Designing a minibinder against the edge strand of the Pam3 baseplate plug protein gp18

The site on this target is an exposed strand with greasy side chains along it and acidic residues close by. A binder has to do three things at once: line up its own backbone with the strand, cover the greasy patches with side chains that fit, and place polar or positive groups where the acids and open backbone groups are. A change that helps one of these can easily spoil another.

The target is the gp18 domain-containing plug protein from the baseplate of cyanophage Pam3, and the binder is a minibinder of 70 residues. Everything below is computed, structures and outcomes alike: the verdicts come from a model's own view of the interface, and nothing has been measured.

Target sequence: MSTIYVELPLFTDAKYRYGLALEGQSWQFTFYWNTRCSQWHMDLRMEDQTPVVLGYALVPQYPMMVDYNLEDIGLTGYFILLPINATISNKITEESDIMPEFFSLFYVYNVED
Starting binder sequence: QEYFDQRYIVEFKDRALAERGLEVVREAARENGEDERLRLRYLGENNLVIERFSGARMEDLLRRLARIQR

In silico complex, binder last:
């Protein structure tokens, strides 16, 4: 059994989208800054644009989407924001629009033989 | 914006297994004719960072690496 971290790239644009292969399937991700709550949000869709999870607020250092039953559609892992540097993570809460400078987003799952 | 150069980090139980994993990745890249573009490095002692490996063959590679850790 091997634990795998797949990096999801983050950018500073206020809204952007891209496709990425996870666990042998293609998925569509949209990221946007929500000015109402000053947080980044993520949308997850299937390749055909079928919505899976929309408007998920990104929270640092927390296993995200674990209760959404994504295993039914082929995603057995979870998403997590990890700090690039532990010292930096203590300063991020007031400047969340700089998230790509201080965090990397990963999809984490296990592969069995 | 699409991202074509995915970064995978594979966690191994110990350094000896990570070193075996590194050789497996190099061999797989040579089989694909892509060993010159491959980027491999360690992250800490037991983690292997894989960049520029074929996306189409990545699942097969990950299964090969999981067999090392059996």
């Amino acid at each position: 059994m091997s634990t795998i971290y797949v990096e999801l790239p983050l950018f500073t644009d206020a809204k952007y989208r891209y496709g990425l292969a996870l666990e042998g399937q293609s998925w569509q991700f949209t990221f946007y800054w929500n000015t109402r709550c000053s947080q980044w949000h993520m949308d997850l869709r299937m390749e055909d644009q079928t919505p899976v999870v929309l408007g998920y607020a990104l929270v640092p250092q927390y296993p995200m989407m674990v209760d959404y039953n994504l295993e039914d559609i082929g995603l057995t892992g979870y998403f997590i924001l990890l700090p690039i540097n532990a010292t930096i993570s203590n300063k991020i809460t007031e400047e969340s629009d700089i998230m790509p400078e201080f965090f990397s987003l990963f999809y984490v799952y296990n592969v069995e033989d | 914006q699409e991202y074509f150069d995915q970064r995978y980090i594979v966690e191994f139980k110990d350094r000896a297994l990570a070193e075996r994993g590194l050789e497996v990745v190099r061999e797989a890249a040579r089989e694909n004719g892509e060993d010159e573009r491959l980027r491999l490095r360690y992250l800490g002692e037991n983690n292997l960072v894989i960049e520029r490996f074929s996306g189409a063959r990545m699942e097969d590679l990950l299964r090969r690496l999981a067999r090392i850790q059996r």

In the starting model, the binder's first strand lies along the target's strand, with backbone hydrogen bonds from R7 to the target's E7, I9 to Y5 and E11 to T3. Y8 and V10 cover the target's I4 and V6, and R7 also forms a salt bridge with E7. The binder's second helix lies across the target's V111 and D113, with E59 near E23 and G24. Each candidate below modifies the best design so far, which changes only when a candidate is predicted to beat it.

The first candidate combines E2K, Q6M, E59L and A66P. In the starting design, E2 lightly touches the target's Y18, the Q6 side chain packs against L20 and hydrogen-bonds to the backbone of A21, E59 lies against E23 and G24, and A66 sits on V111 and D113. Compared with the starting design, this set is predicted to reduce affinity for the target by a large margin, so it is dropped. The model settles on no reliable placement, so there are no new contacts to read. One likely contributor is A66P, since proline tends to disrupt a helix.

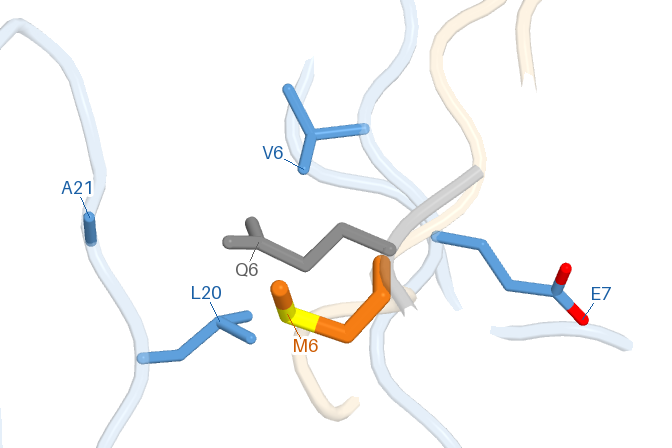
Close-up of Q6M, laid onto the earlier design's pose, near the target's V6, E7, L20 and A21; the old side chain is gray, the new one orange and the target's residues blue. Throughout, dashed lines are the polar contacts of just the one model drawn; a bond that most other predictions lack is treated as absent in the text.

The next candidate pairs Q1Y, in the loop at the start of the chain, with I9W in the first strand. Q1 only grazes the target's R17 and Y18, while I9 pairs with the backbone of Y5 and packs against Y5 and F106. In this model, the pair appears to leave the binder plainly worse at binding the target, and the starting design stands. Y1 finds no lasting contact. W9 keeps everything I9 had and adds a hydrogen bond to E7, so the contacts do not explain the loss.

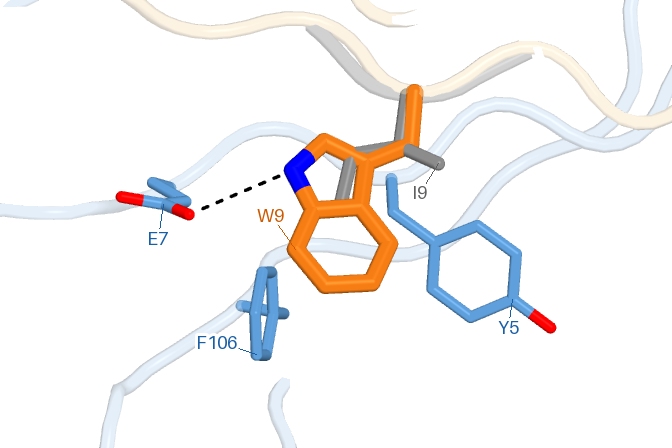
Close-up of I9W near the target's Y5, E7 and F106.

Another candidate carries Y3E, Y8W, E11Q and R63W. Y3 brushes the target's G19 and L20, Y8 packs on I4 and V6 from the first strand, E11 pairs with the backbone of T3, and R63 on the second helix just reaches V111. The thing to know about this set is that it is predicted to weaken the interaction with the target severely, and it is not kept. The new side chains have no dependable position. Y3E may contribute, because it swaps an aromatic ring for a charge beside the greasy L20.

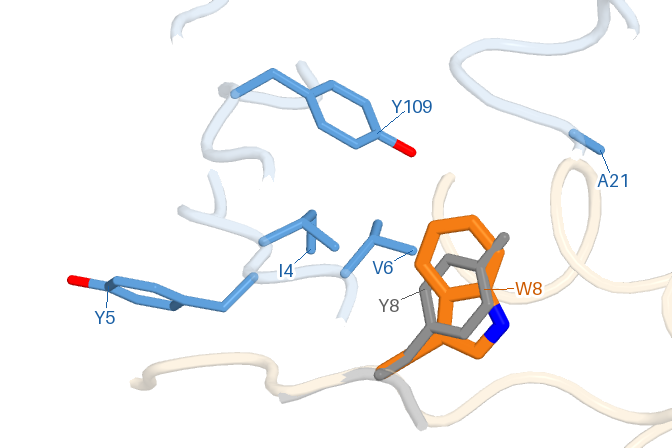
Close-up of Y8W, laid onto the earlier design's pose, near the target's I4, Y5, V6, A21 and Y109.

E2V and E59S come next, one in the opening loop and one on the second helix. E2 makes slight contact with the target's Y18, and E59 packs on E23 and G24. Compared with the best design so far, still the starting one, the pair is predicted to reduce affinity for the target greatly, and it is set aside. V2 gains a backbone hydrogen bond with G19 and Q1 gains one with Q28, but S59 holds nothing steadily. Serine is probably too short to replace glutamate's reach here, though the two substitutions are not separated.

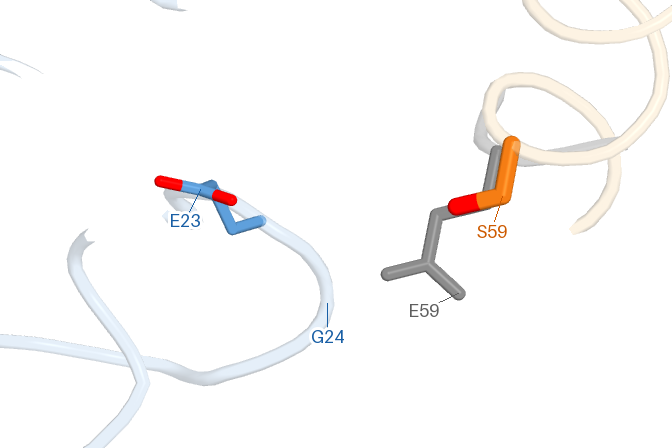
Close-up of E59S near the target's E23 and G24.

The following candidate has Q1M, E11Y, L62Q and R70I. Q1 grazes the target's R17 and Y18, E11 pairs with the backbone of T3, L62 packs on I4 and V111 from the second helix, and R70 at the chain's end lies against D113. In this model, the set appears to leave the binder far worse at binding the target, so the starting design remains the base. No trustworthy arrangement emerges. L62Q plausibly hurts by putting a polar group against two greasy residues.

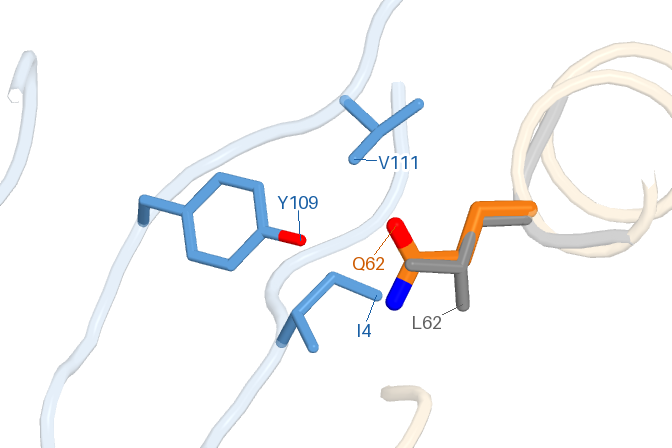
Close-up of L62Q, laid onto the earlier design's pose, near the target's I4, Y109 and V111.

R67T stands alone, which makes it easier to read. R67 sits late in the second helix and packs on the target's D113. The thing to know about R67T is that it is predicted to weaken the interaction with the target, by a plain rather than a drastic margin, and it is not carried forward. T67 only skims D113. Threonine is shorter and uncharged, so the likely loss is arginine's attraction to that acid.

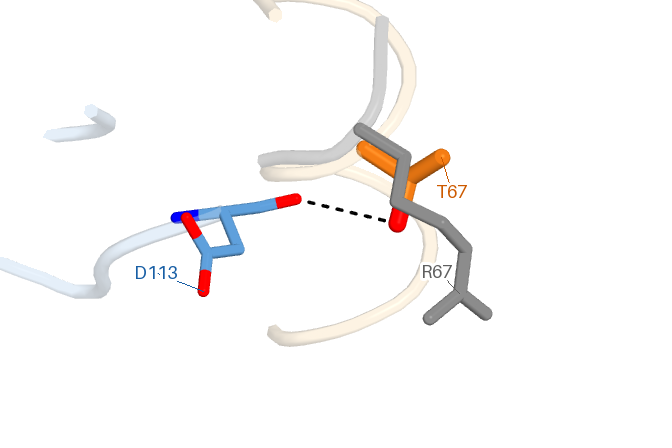
Close-up of R67T near the target's D113.

G55Q is also a single substitution, at the start of the second helix, where G55 has no steady contact with the target. Compared with the starting design, G55Q is predicted to enhance affinity for the target, and it becomes the best design so far. Q55 now packs on A21. The probable reason is simple: glycine has no side chain to offer, and glutamine has one long enough to reach.

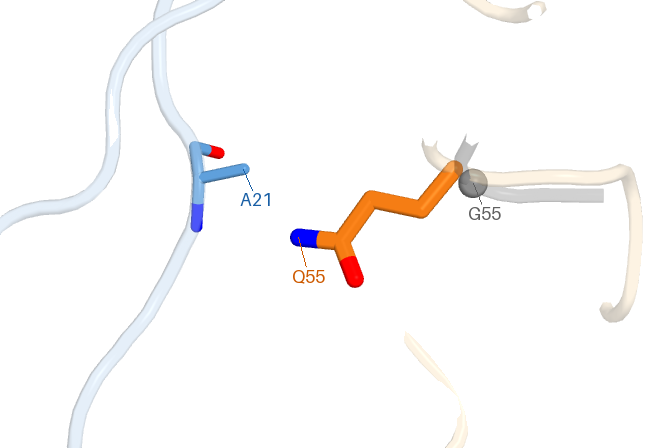
Close-up of G55Q near the target's A21.

Q55L and E59A are then tried together on that design. Q55 packs on the target's A21, and E59, further along the same helix, lightly touches E23 and G24. In this model, the pair appears to leave the binder much worse at binding the target, and Q55 and E59 stay. The model offers no reliable pose. Both substitutions replace a polar side chain with a greasy one, which may suit this edge poorly, but the blame cannot be divided.

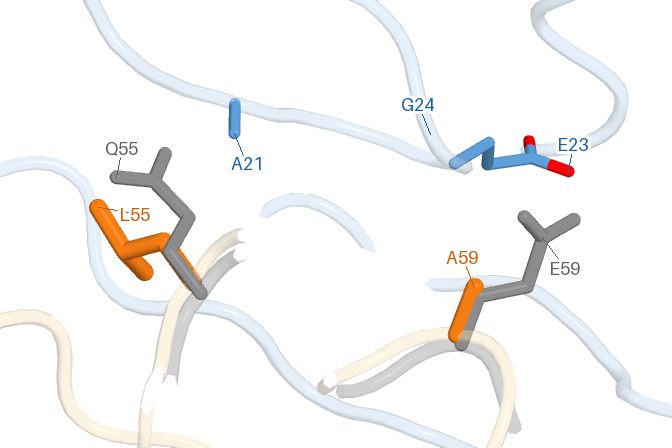
Close-up of E59A and Q55L near the target's A21, E23 and G24.

Q6F and Y8L form the next candidate. Q6 packs on the target's V6 and L20, and its side chain hydrogen-bonds to the backbone of A21; Y8 packs on I4 and V6. The thing to know about this pair is that it is predicted to weaken the interaction with the target badly, so it is dropped. F6 and L8 make only slight contacts, R7 picks up a hydrogen bond to S104, and L62, A66 and R67 lose their packing on V111 and D113. Phenylalanine cannot replace glutamine's side-chain hydrogen bond, which may be part of the cause.

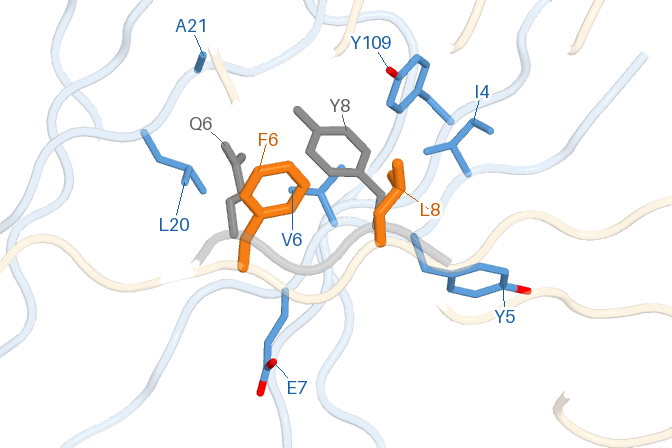
Close-up of Y8L and Q6F near the target's I4, Y5, V6, E7, L20, A21 and Y109.

F4P and S54A change two loops. F4 packs on the target's P9, F11 and Y18, while S54 has no steady contact. Compared with the design carrying Q55, this pair is predicted to enhance affinity for the target, and both substitutions are carried forward. Neither P4 nor A54 holds a steady contact, although Y3 now packs on P9. On contacts alone the gain is unexplained, and the two are not separated.

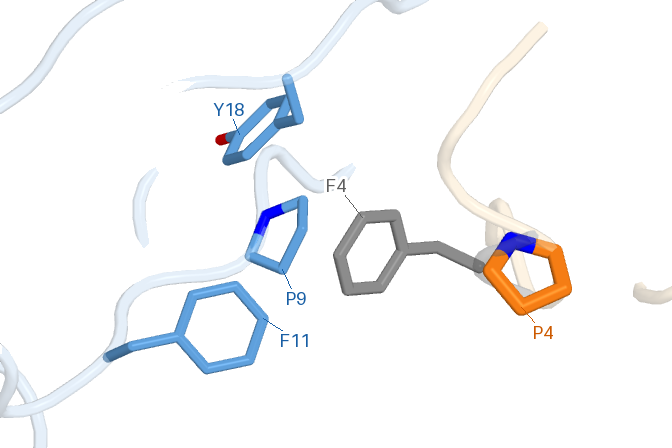
Close-up of F4P near the target's P9, F11 and Y18.

The next candidate brings Q6A, E11V, L62A and Q69N. Q6 packs on the target's L20 and hydrogen-bonds to the backbone of A21, E11 pairs with the backbone of T3, L62 covers I4 and V111, and Q69 near the end of the second helix hydrogen-bonds to S2. In this model, the set appears to leave the binder better at binding the target, and it becomes the best design so far. A6 barely reaches L20 and A62 keeps only V111, but V11 retains its backbone pairing and now packs on T3 and Y5, and N69 keeps the bond to S2. Nearby, E2 pairs with the backbone of G19, and Y3 trades P9 for G19 and a hydrogen bond to S26. Valine's greasy side chain probably suits the strand better than glutamate's charge, though the set is not untangled.

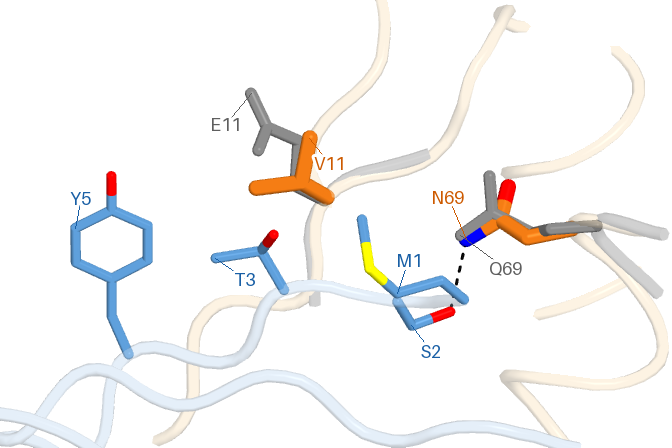
Close-up of E11V and Q69N near the target's M1, S2, T3 and Y5.

D60S and A62F follow, both on the second helix. D60 has no steady contact, and A62 packs on the target's V111. The thing to know about this pair is that it is predicted to weaken the interaction with the target heavily, and it is not kept. F62 actually touches more, reaching I4, Y109 and V111, and I9 packs on Y5, but Y8 loses its hold on I4. The large ring may be crowding its neighbor.

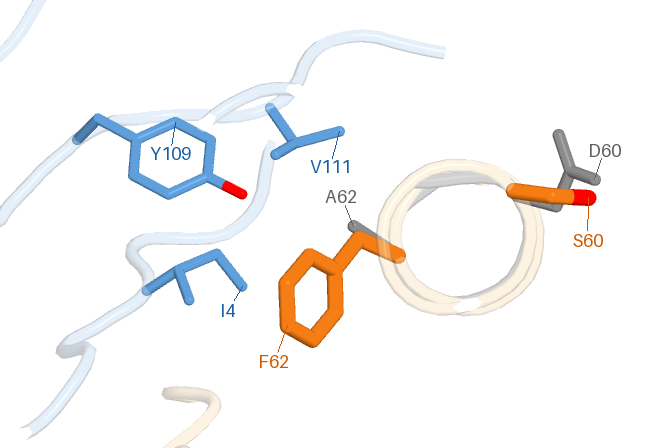
Close-up of A62F and D60S near the target's I4, Y109 and V111.

Another candidate joins E2F, I9Q, Q55L and R67T. E2 pairs with the backbone of the target's G19, I9 pairs with Y5 and packs on F106, the Q55 side chain hydrogen-bonds to the backbone of A21, and R67 packs on D113. Compared with the best design so far, the set is predicted to reduce affinity for the target by a wide margin, and it is discarded. No settled pose results. I9Q likely contributes by placing a polar side chain against F106.

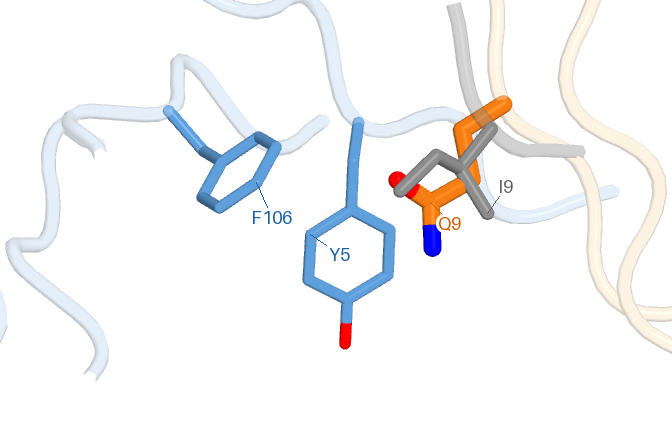
Close-up of I9Q, laid onto the earlier design's pose, near the target's Y5 and F106.

E2W, Q55V, M58W and A62Y are made together. E2 pairs with the target's G19, Q55 bonds to the backbone of A21, M58 packs on I4, and A62 packs on V111. In this model, the set appears to leave the binder far worse at binding the target, so none of it is retained. The interface has no clear placement. Three of the four bring in bulky aromatic rings, and there may simply not be room for them.

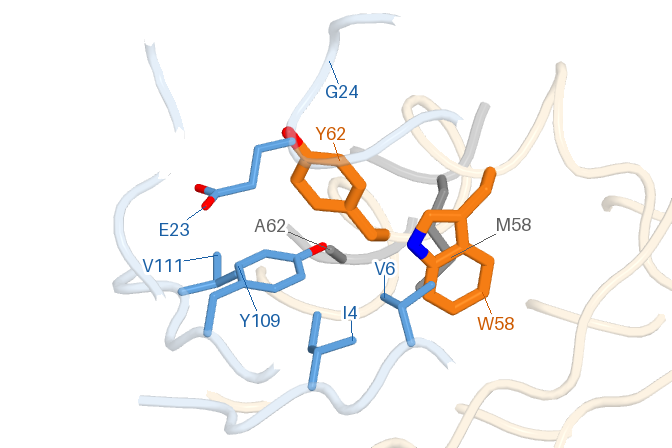
Close-up of A62Y and M58W near the target's I4, V6, E23, G24, Y109 and V111.

R7L and Y8Q strike the middle of the first strand. R7 pairs with the backbone of the target's E7 and forms a salt bridge with its side chain, while Y8 covers I4 and V6. The thing to know about this pair is that it is predicted to weaken the interaction with the target drastically, and the best design so far is unchanged. The model finds no firm pose. Leucine has no charge to answer E7, which is a likely part of the loss.

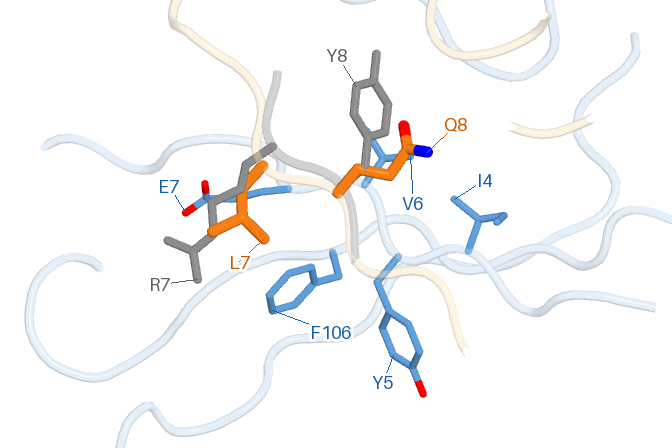
Close-up of R7L and Y8Q near the target's I4, Y5, V6, E7 and F106.

Q55M and E59Q are next. The Q55 side chain hydrogen-bonds to the backbone of the target's A21, and E59 packs on E23 and G24 and hydrogen-bonds to Y109. Compared with the best design so far, the pair is predicted to reduce affinity for the target strongly, and it is rejected. M55 packs on L20 and A21, and Q59 keeps all of E59's contacts, but Y3 loses S26 and E47. Methionine cannot make glutamine's hydrogen bond, which may matter more than the added packing.

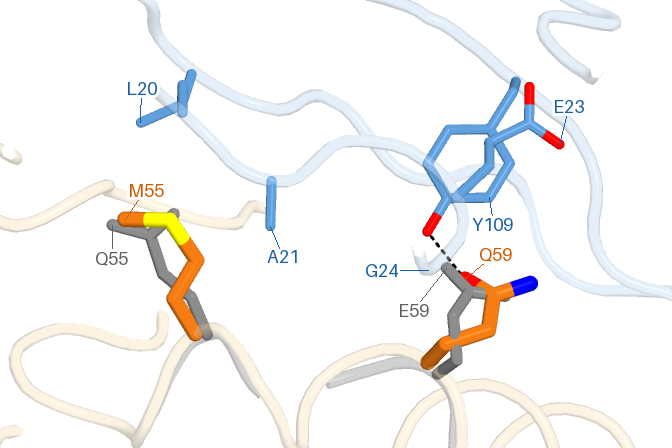
Close-up of E59Q and Q55M near the target's L20, A21, E23, G24 and Y109.

N69W is tried alone. N69 hydrogen-bonds to the target's S2 from near the end of the second helix. In this model, N69W appears to leave the binder far worse at binding the target, and N69 stays. The model gives no dependable pose for W69. Tryptophan is much larger and mostly greasy, so it is probably a poor stand-in for a small polar group here.

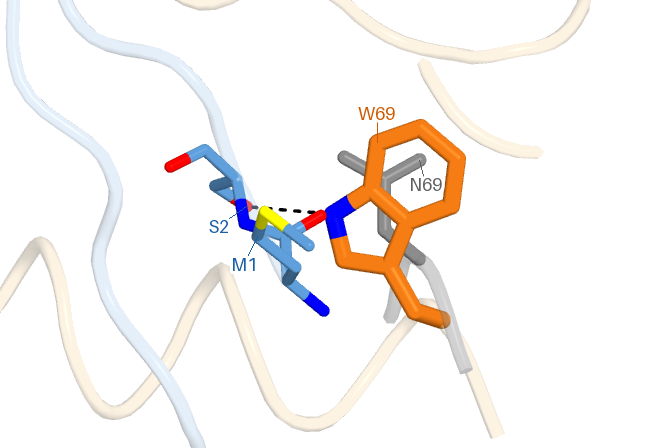
Close-up of N69W near the target's M1 and S2.

The overall best is therefore the design that gathered G55Q, then F4P and S54A, then Q6A, E11V, L62A and Q69N. It is predicted to bind far better than the starting design.

Final binder sequence: QEYPDARYIVVFKDRALAERGLEVVREAARENGEDERLRLRYLGENNLVIERFAQARMEDLARRLARINR

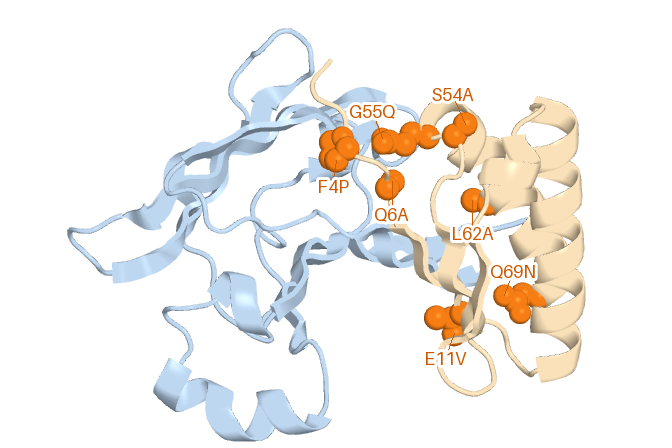
The whole final complex, with the target pale blue, the binder pale orange and the side chains that differ from the start shown as orange spheres.

What does this target want from a binder? The predictions favor a first strand that stays paired with the target's strand through R7, I9 and V11. R7 answers the acid at E7, Y8 covers I4 and V6, and I9 meets F106. Every replacement tried at these three positions loses, though always in company. At position 11, valine arrives in a winning set, while glutamine and tyrosine appear only in losing ones.

On the second helix, the clearest evidence comes from single substitutions. Position 55 favors glutamine over glycine, and leucine, valine and methionine all fail there in mixed sets. Position 67 favors arginine, facing D113. Position 69 favors a small polar side chain that can bond to S2, and tryptophan is strongly disfavored. Position 62 seems to want something small and greasy: alanine comes with a gain, while glutamine, phenylalanine and tyrosine come with losses. E59 is best left alone, since all four replacements sit in losing sets, even though its closeness to the acidic E23 makes that hard to explain by charge.

The things to avoid are large aromatic rings pushed into the helix side, polar side chains facing the greasy patches, and the loss of positive charge near E7 and D113. A further caution is that more contact is not always better: W9 and F62 both gain contacts in candidates that are predicted to bind worse.